# Side-chain replacements in a minibinder against the molybdopterin synthase sulfur carrier subunit

The binder covers a surface of the Pseudomonadota molybdopterin synthase sulfur carrier subunit made up of β-strands, neighbouring loops and the C-terminal tail, where hydrophobic side chains lie among polar and charged ones.

Target sequence: MNIDVRLNLLGVLGIKQSELAIDTPANATVATLISLIDQHNPGFAAALTNDSGGISPQFVFFINGRNAVHLDGMNTRLDAGDVVNVIPAIAGG

Starting binder, a helical protein of 79 residues: MSKAFAKLLGEENFILSKRQNKVIKQVVKAYEASGGDVDILLKVGAKEAKKFGLSKKEREELRVFIESYKESLLEQRAQ

Predicted structure:
């Protein structure tokens, strides 16, 4: 059973589409979503993941408007219709 | 911050329109060009929202999103 999750990359990582509808497993987490995208975009997961396997400090992940660090981070479970927004957290300064 | 989180939690699926996403891209670009100035986020957002012709509802949703973004950036800096 798969669920439809929407991912808004906002042009991050050179991916042209701002919004992606992604068919994900029913028990998927944020980490699952990232892995699915990485399969077709090598380097995607490495860019979004820190050395400990958590969310890179270079980004903020919003899950339906909530910062993932206030949920379960990479282990945050996704439901049908969920919206994930990936936005830069660190500027060039 | 807790008020912004409470409002976002009440809007279970916070979906941004194409025009709202274009505005956010400009806000992020300005933030990066400024070297991380969090005080410009709302001003740039309001300016670009008018430029792209966002509705009242779209502008209010965008403002709430940008406030949450600003709060998240400040939290990350405080560790």

All structures and binding effects described here are computed, not measured. Each candidate makes one replacement in the parent, the best design up to that point.

## Leucine in place of Phe5

If leucine is introduced in place of Phe5, the prediction is essentially no change in binding. Neither side chain at this helix 1 position keeps a steady contact with the target, which may explain the indifference. The parent is retained.

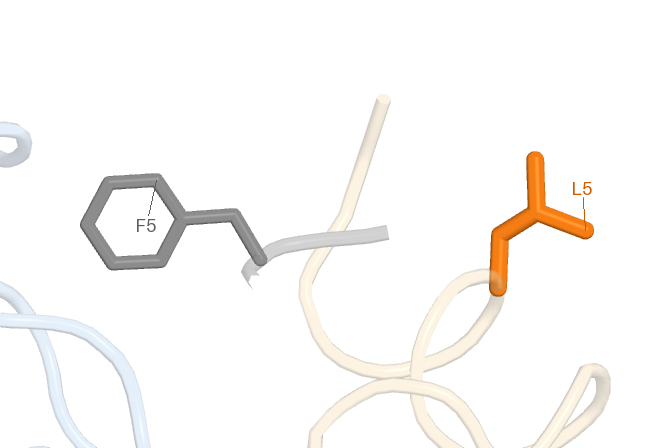
Leucine (orange) in place of Phe5 (gray), with the old binder laid onto the new pose and no target residue (otherwise blue) near enough to draw. The close-ups each come from a single predicted structure, whose polar contacts are dashed; only those that persist from model to model count as bonds in the text.

## Arginine in place of Leu16

Arginine in place of Leu16 is expected to weaken binding. The loop leucine only grazes target Glu19 and Asn85, and the candidate has no reliable pose, so the contacts leave the loss unexplained.

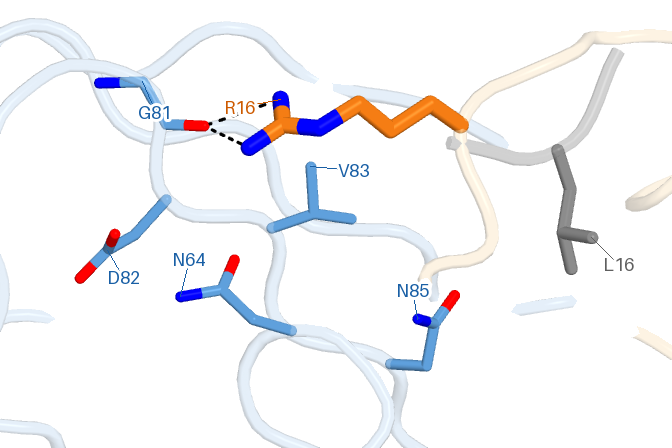
Arginine in place of Leu16, with target Asp82, Val83 and Asn85.

## Lysine in place of Asn13

This candidate carries lysine in place of Asn13 and is predicted to outperform the parent. The loop asparagine merely brushes target Asn64, Gly81 and Asp82. Lysine rests against the first two and forms a salt bridge with Asp82, suggesting that its reach and positive charge suit this acidic spot. The replacement is carried forward.

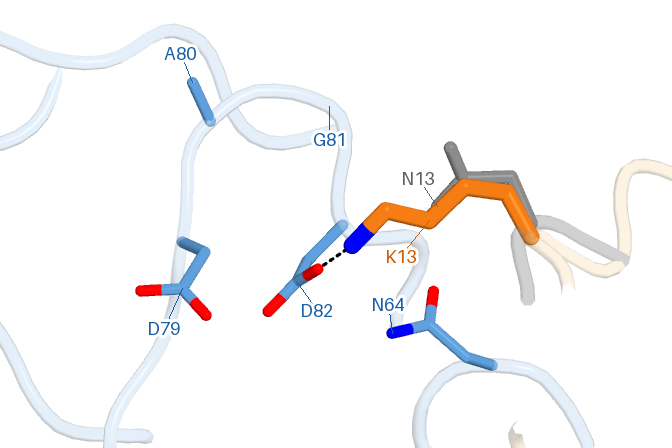
Lysine in place of Asn13, with target Asn64, Gly81 and Asp82.

## Phenylalanine in place of Gln76

With phenylalanine in place of Gln76, the binder likely binds far more loosely. The helix 4 glutamine lies against target Pro57 and hydrogen-bonds to its backbone. A phenyl ring cannot supply that bond, which may be why no dependable pose emerges.

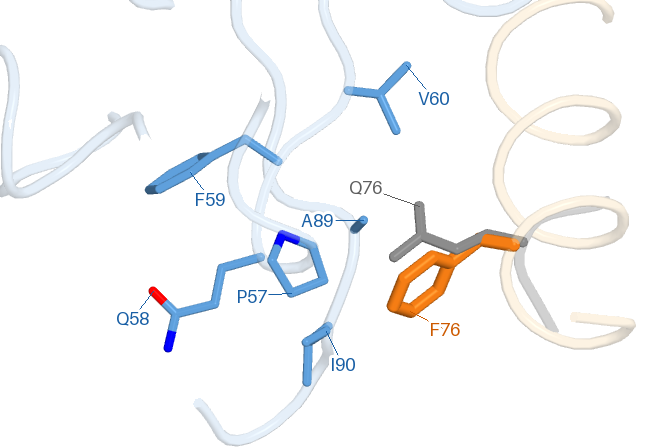
Phenylalanine in place of Gln76, with target Pro57, Gln58 and Phe59.

## Valine in place of Glu12

If valine is introduced in place of Glu12, the prediction is severely impaired binding. The loop glutamate has no steady target contact and the candidate's placement is uncertain, so the contacts offer no explanation. The parent stands.

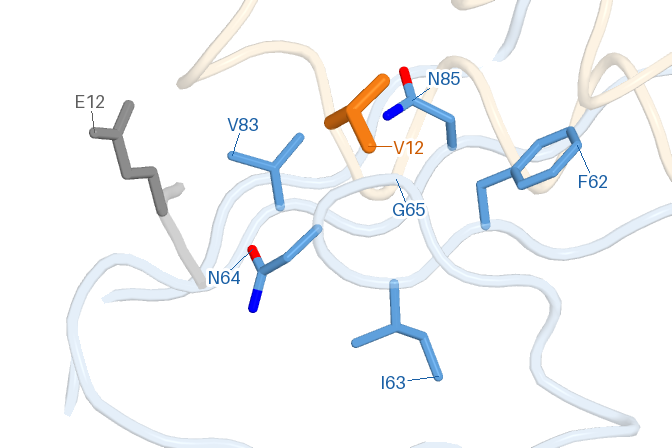
Valine in place of Glu12, overlaid on the earlier pose, with target Asn64 and Gly65.

## Tyrosine in place of Phe65

Tyrosine in place of Phe65 is expected to weaken binding greatly. From helix 4, phenylalanine nestles against target Phe62, Asn85 and Ile87. The candidate cannot be placed reliably, perhaps because this largely nonpolar site accommodates an added hydroxyl poorly.

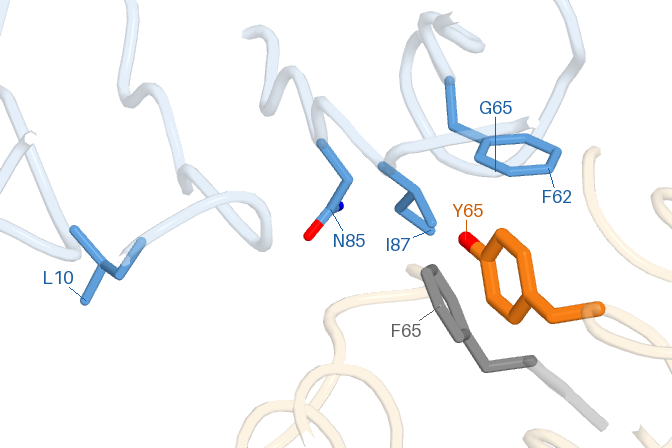
Tyrosine in place of Phe65, with target Phe62, Asn85 and Ile87.

## Tryptophan in place of Gly10

This candidate carries tryptophan in place of Gly10 and is predicted to underperform the parent. Either residue in helix 1 only skims target Arg66. Elsewhere, binder Asn21, Tyr69 and Gln76 lose their packing against target Leu10, Pro88 and Pro57, respectively, suggesting that the bulky ring shifts the binder.

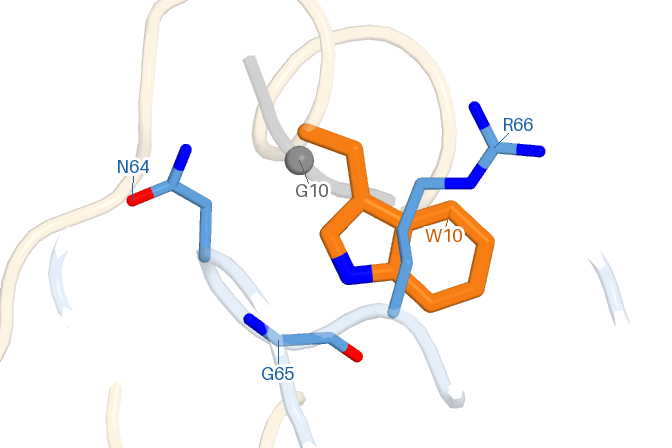
Tryptophan in place of Gly10, with target Asn64, Gly65 and Arg66.

## Tyrosine in place of Ile24

With tyrosine in place of Ile24, predicted binding is much looser. The helix 2 isoleucine makes a hydrophobic contact with target Leu10. The larger tyrosine may not fit there, although the candidate yields no trustworthy pose to confirm this.

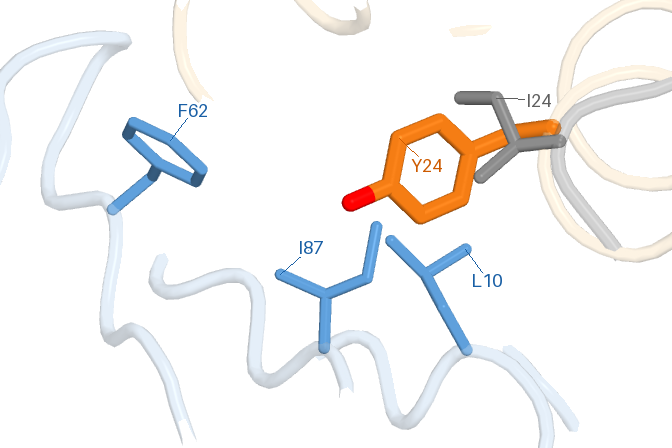
Tyrosine in place of Ile24, overlaid on the earlier pose, with target Leu10, Phe62 and Ile87.

## Leucine in place of Ser68

If leucine is introduced in place of Ser68, the prediction is improved binding. Both residues meet target Phe62 from helix 4, but leucine plausibly offers the ring a better nonpolar partner. The binder's loop also adjusts: Phe14 gives up contact with target Asn64 and gains a backbone hydrogen bond to target Asn85, while Ile15 reaches target Arg6. This candidate becomes the parent.

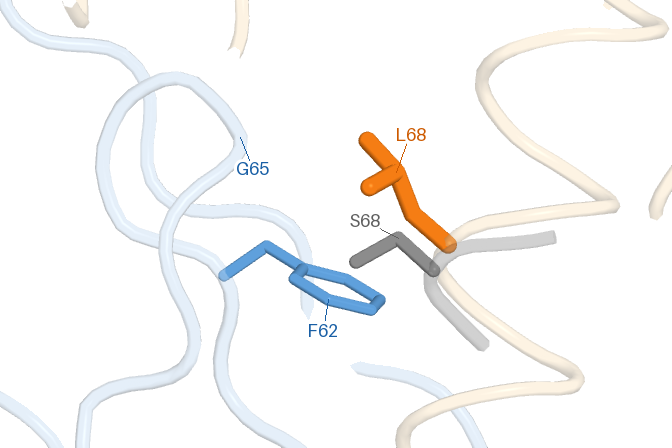
Leucine in place of Ser68, with target Phe62 and Gly65.

## Aspartate in place of Val28

Aspartate in place of Val28 is expected to weaken binding sharply. The helix 2 valine sits against target Ile87 and Pro88, whereas the candidate finds no convincing pose. Burying a charge beside these nonpolar residues is probably costly.

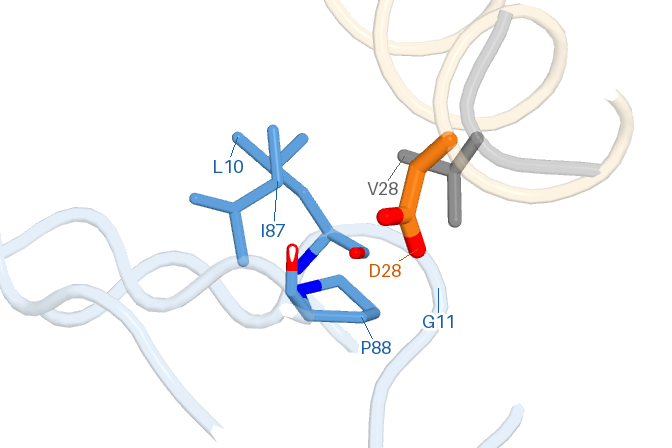
Aspartate in place of Val28, overlaid on the earlier pose, with target Ile87 and Pro88.

## Tyrosine in place of Glu32

This candidate carries tyrosine in place of Glu32 and is predicted to bind less well than the parent. Tyrosine in helix 2 settles against target Pro88 and Ala91, which glutamate only grazes. Closer contact thus brings no benefit, and the cause of the loss is unclear.

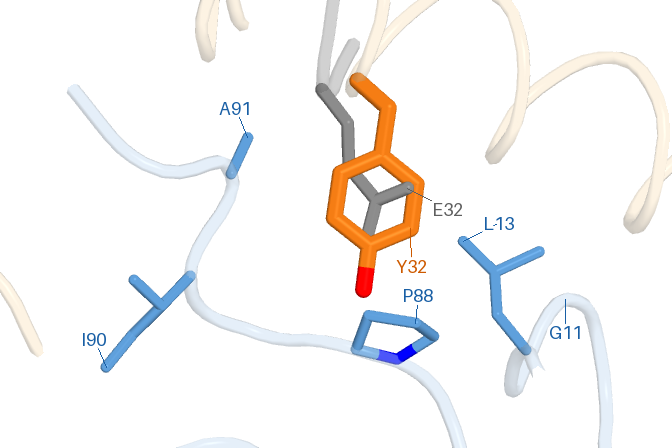
Tyrosine in place of Glu32, with target Pro88, Ile90 and Ala91.

## Valine in place of Glu12, alongside Leu68

With valine in place of Glu12 in the current parent, predicted binding is tighter. Glutamate here lightly touches target Asn64 and Gly65, whereas valine forms a backbone-to-backbone hydrogen bond with Gly65, as does binder Leu9. The backbone of binder Gly10 now bonds to target Asn64, and binder Ala6 meets target Arg66. In exchange, binder Asn21 loses its hydrogen bond to target Glu19, and binder Phe65 its contact with target Leu10.

Because the new bonds involve the backbone, valine probably acts through the shape of the loop. The same replacement fares far worse in the parent with Ser68, so its predicted benefit depends on Leu68. Val12 is carried forward.

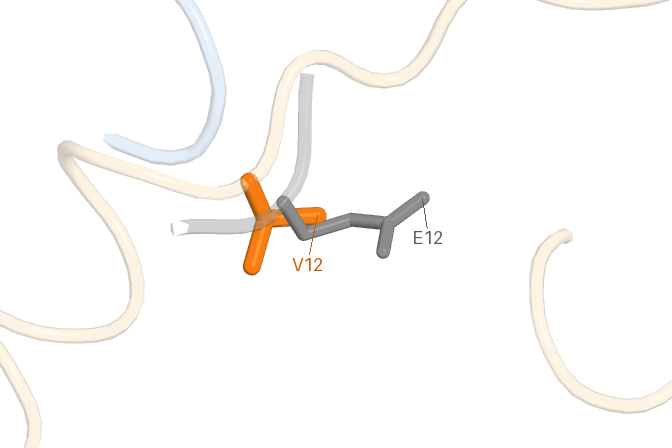
Valine in place of Glu12, with no target residue near enough to draw.

## Aspartate in place of Lys25

If aspartate is introduced in place of Lys25, the prediction is a large loss of binding. The helix 2 lysine leans on target Leu10, presumably through its hydrocarbon stem. Short, charged aspartate offers little such surface, and the candidate's pose is unresolved.

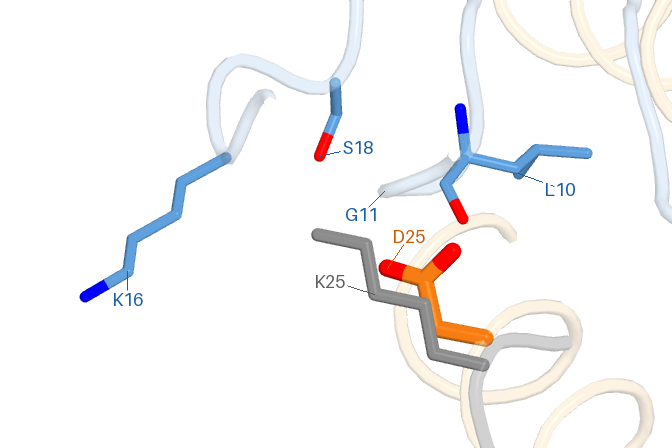
Aspartate in place of Lys25, overlaid on the earlier pose, with target Leu10 and Gly11.

## Lysine in place of Leu9

Lysine in place of Leu9 is expected to weaken binding. The helix 1 leucine lies against target Gly65 and Arg66 and shares a backbone hydrogen bond with Gly65. Lysine holds no steady contact, possibly because Arg66 repels it. Binder Ala6 also loses its packing, and Gly10 and Val12 their hydrogen bonds, losses that apparently outweigh a new contact between binder Lys13 and target Val83.

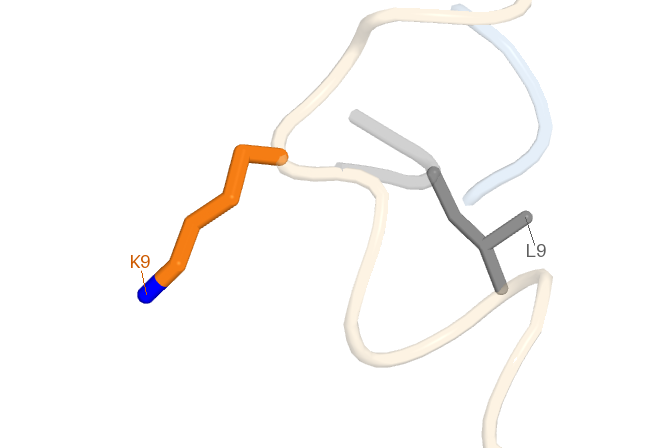
Lysine in place of Leu9, with the old binder laid onto the new pose and no target residue near enough to draw.

## Valine in place of Ile15

This candidate carries valine in place of Ile15 and is predicted to fall far below the parent. The loop isoleucine contacts target Arg6 and Val83. Valine, one carbon smaller, may not span both, and no secure pose results.

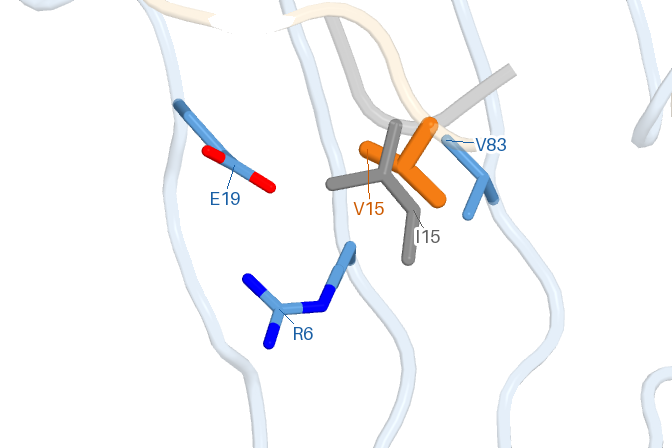
Valine in place of Ile15, overlaid on the earlier pose, with target Arg6, Glu19 and Val83.

## Asparagine in place of Ser72

With asparagine in place of Ser72, modelled binding is far looser. The helix 4 serine fits against target Val60 and hydrogen-bonds to target Asn67. Asparagine is also polar but may be too large for the space, and the candidate's position is poorly defined.

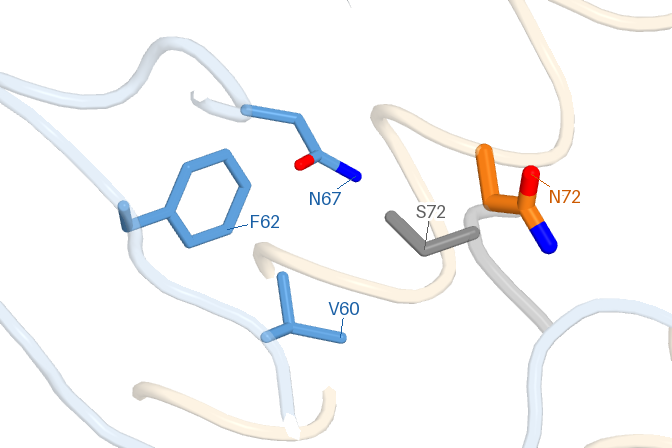
Asparagine in place of Ser72, with target Val60, Phe62 and Asn67.

## Tryptophan in place of Ile15

If tryptophan is introduced in place of Ile15, the prediction is greatly impaired binding. Isoleucine's contacts with target Arg6 and Val83 give way to an uncertain pose. Since smaller valine also fares badly, this loop site seems to require a particular size and shape as well as hydrophobicity.

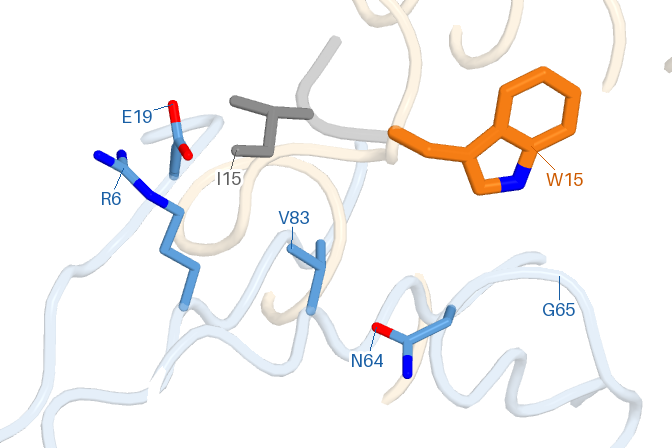
Tryptophan in place of Ile15, overlaid on the earlier pose, with target Arg6 and Val83.

## Leucine in place of Glu75

Leucine in place of Glu75 is expected to weaken binding severely. The helix 4 glutamate both touches and hydrogen-bonds to target His70. Leucine's side chain cannot form that bond, which may account for the lack of a reliable pose.

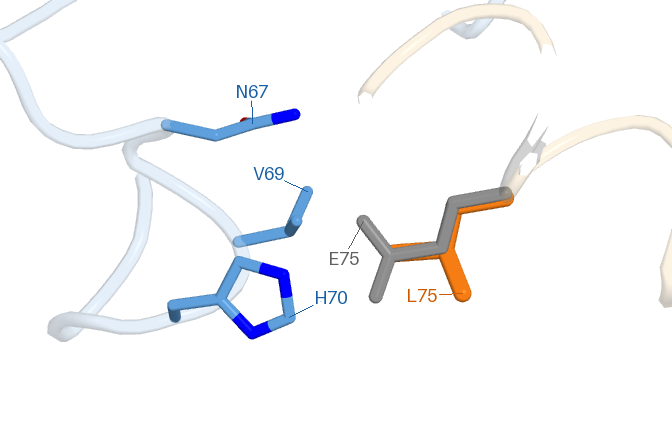
Leucine in place of Glu75, overlaid on the earlier pose, with target Asn67, Val69 and His70.

## Lysine in place of Phe65

This candidate carries lysine in place of Phe65 and is predicted to trail the parent by a wide margin. The helix 4 ring rests on target Phe62 and Asn85, while lysine leaves the pose in doubt. Together with the tyrosine result, this suggests a site that disfavors polar groups.

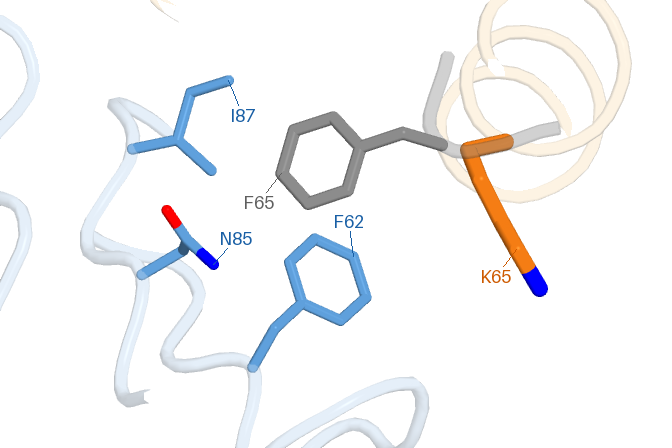
Lysine in place of Phe65, overlaid on the earlier pose, with target Phe62, Asn85 and Ile87.

## The design with Val12, Lys13 and Leu68

The best design combines lysine in place of Asn13, leucine in place of Ser68 and valine in place of Glu12. It is predicted to bind far better than the starting binder, through a confidently modelled interface.

Final sequence: MSKAFAKLLGEVKFILSKRQNKVIKQVVKAYEASGGDVDILLKVGAKEAKKFGLSKKEREELRVFIELYKESLLEQRAQ

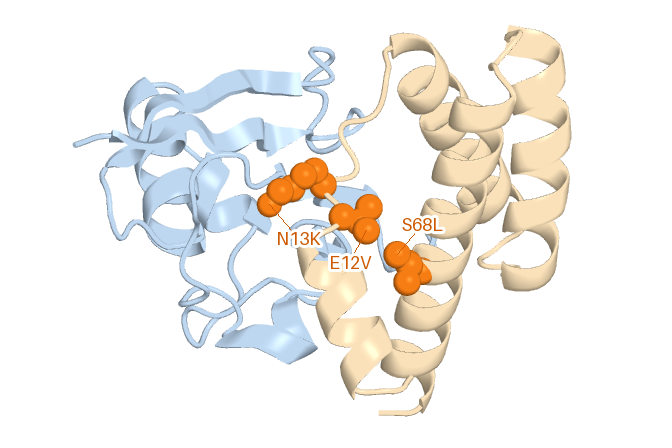
The final complex, with the target pale blue, the binder pale orange and the replaced side chains as orange spheres.

## What the target wants from a binder

The predictions favor a closely fitted hydrophobic centre. Binder Ile24 and the long Lys25 side chain cover target Leu10, binder Val28 meets target Ile87 and Pro88, and binder Phe65 and Leu68 meet target Phe62. Binder Tyr31 and Tyr69, never varied, add hydrogen bonds to the backbone of the target's tail.

Around this centre, the predictions favor hydrogen-bonding side chains at binder Ser72, Glu75 and Gln76, facing target Asn67, His70 and Pro57. They also favor binder Lys13 beside target Asp82, binder Ile15 against target Arg6 and Val83, and binder Leu9 along target Gly65, joined by Val12 when Leu68 is present.

The changes to avoid, on these predictions, are added charge or polarity at binder positions 9, 28 and 65, extra bulk at 10, 24, 32 and 72, arginine at 16, a short acid at 25, a different size at 15, and nonpolar side chains at 75 and 76.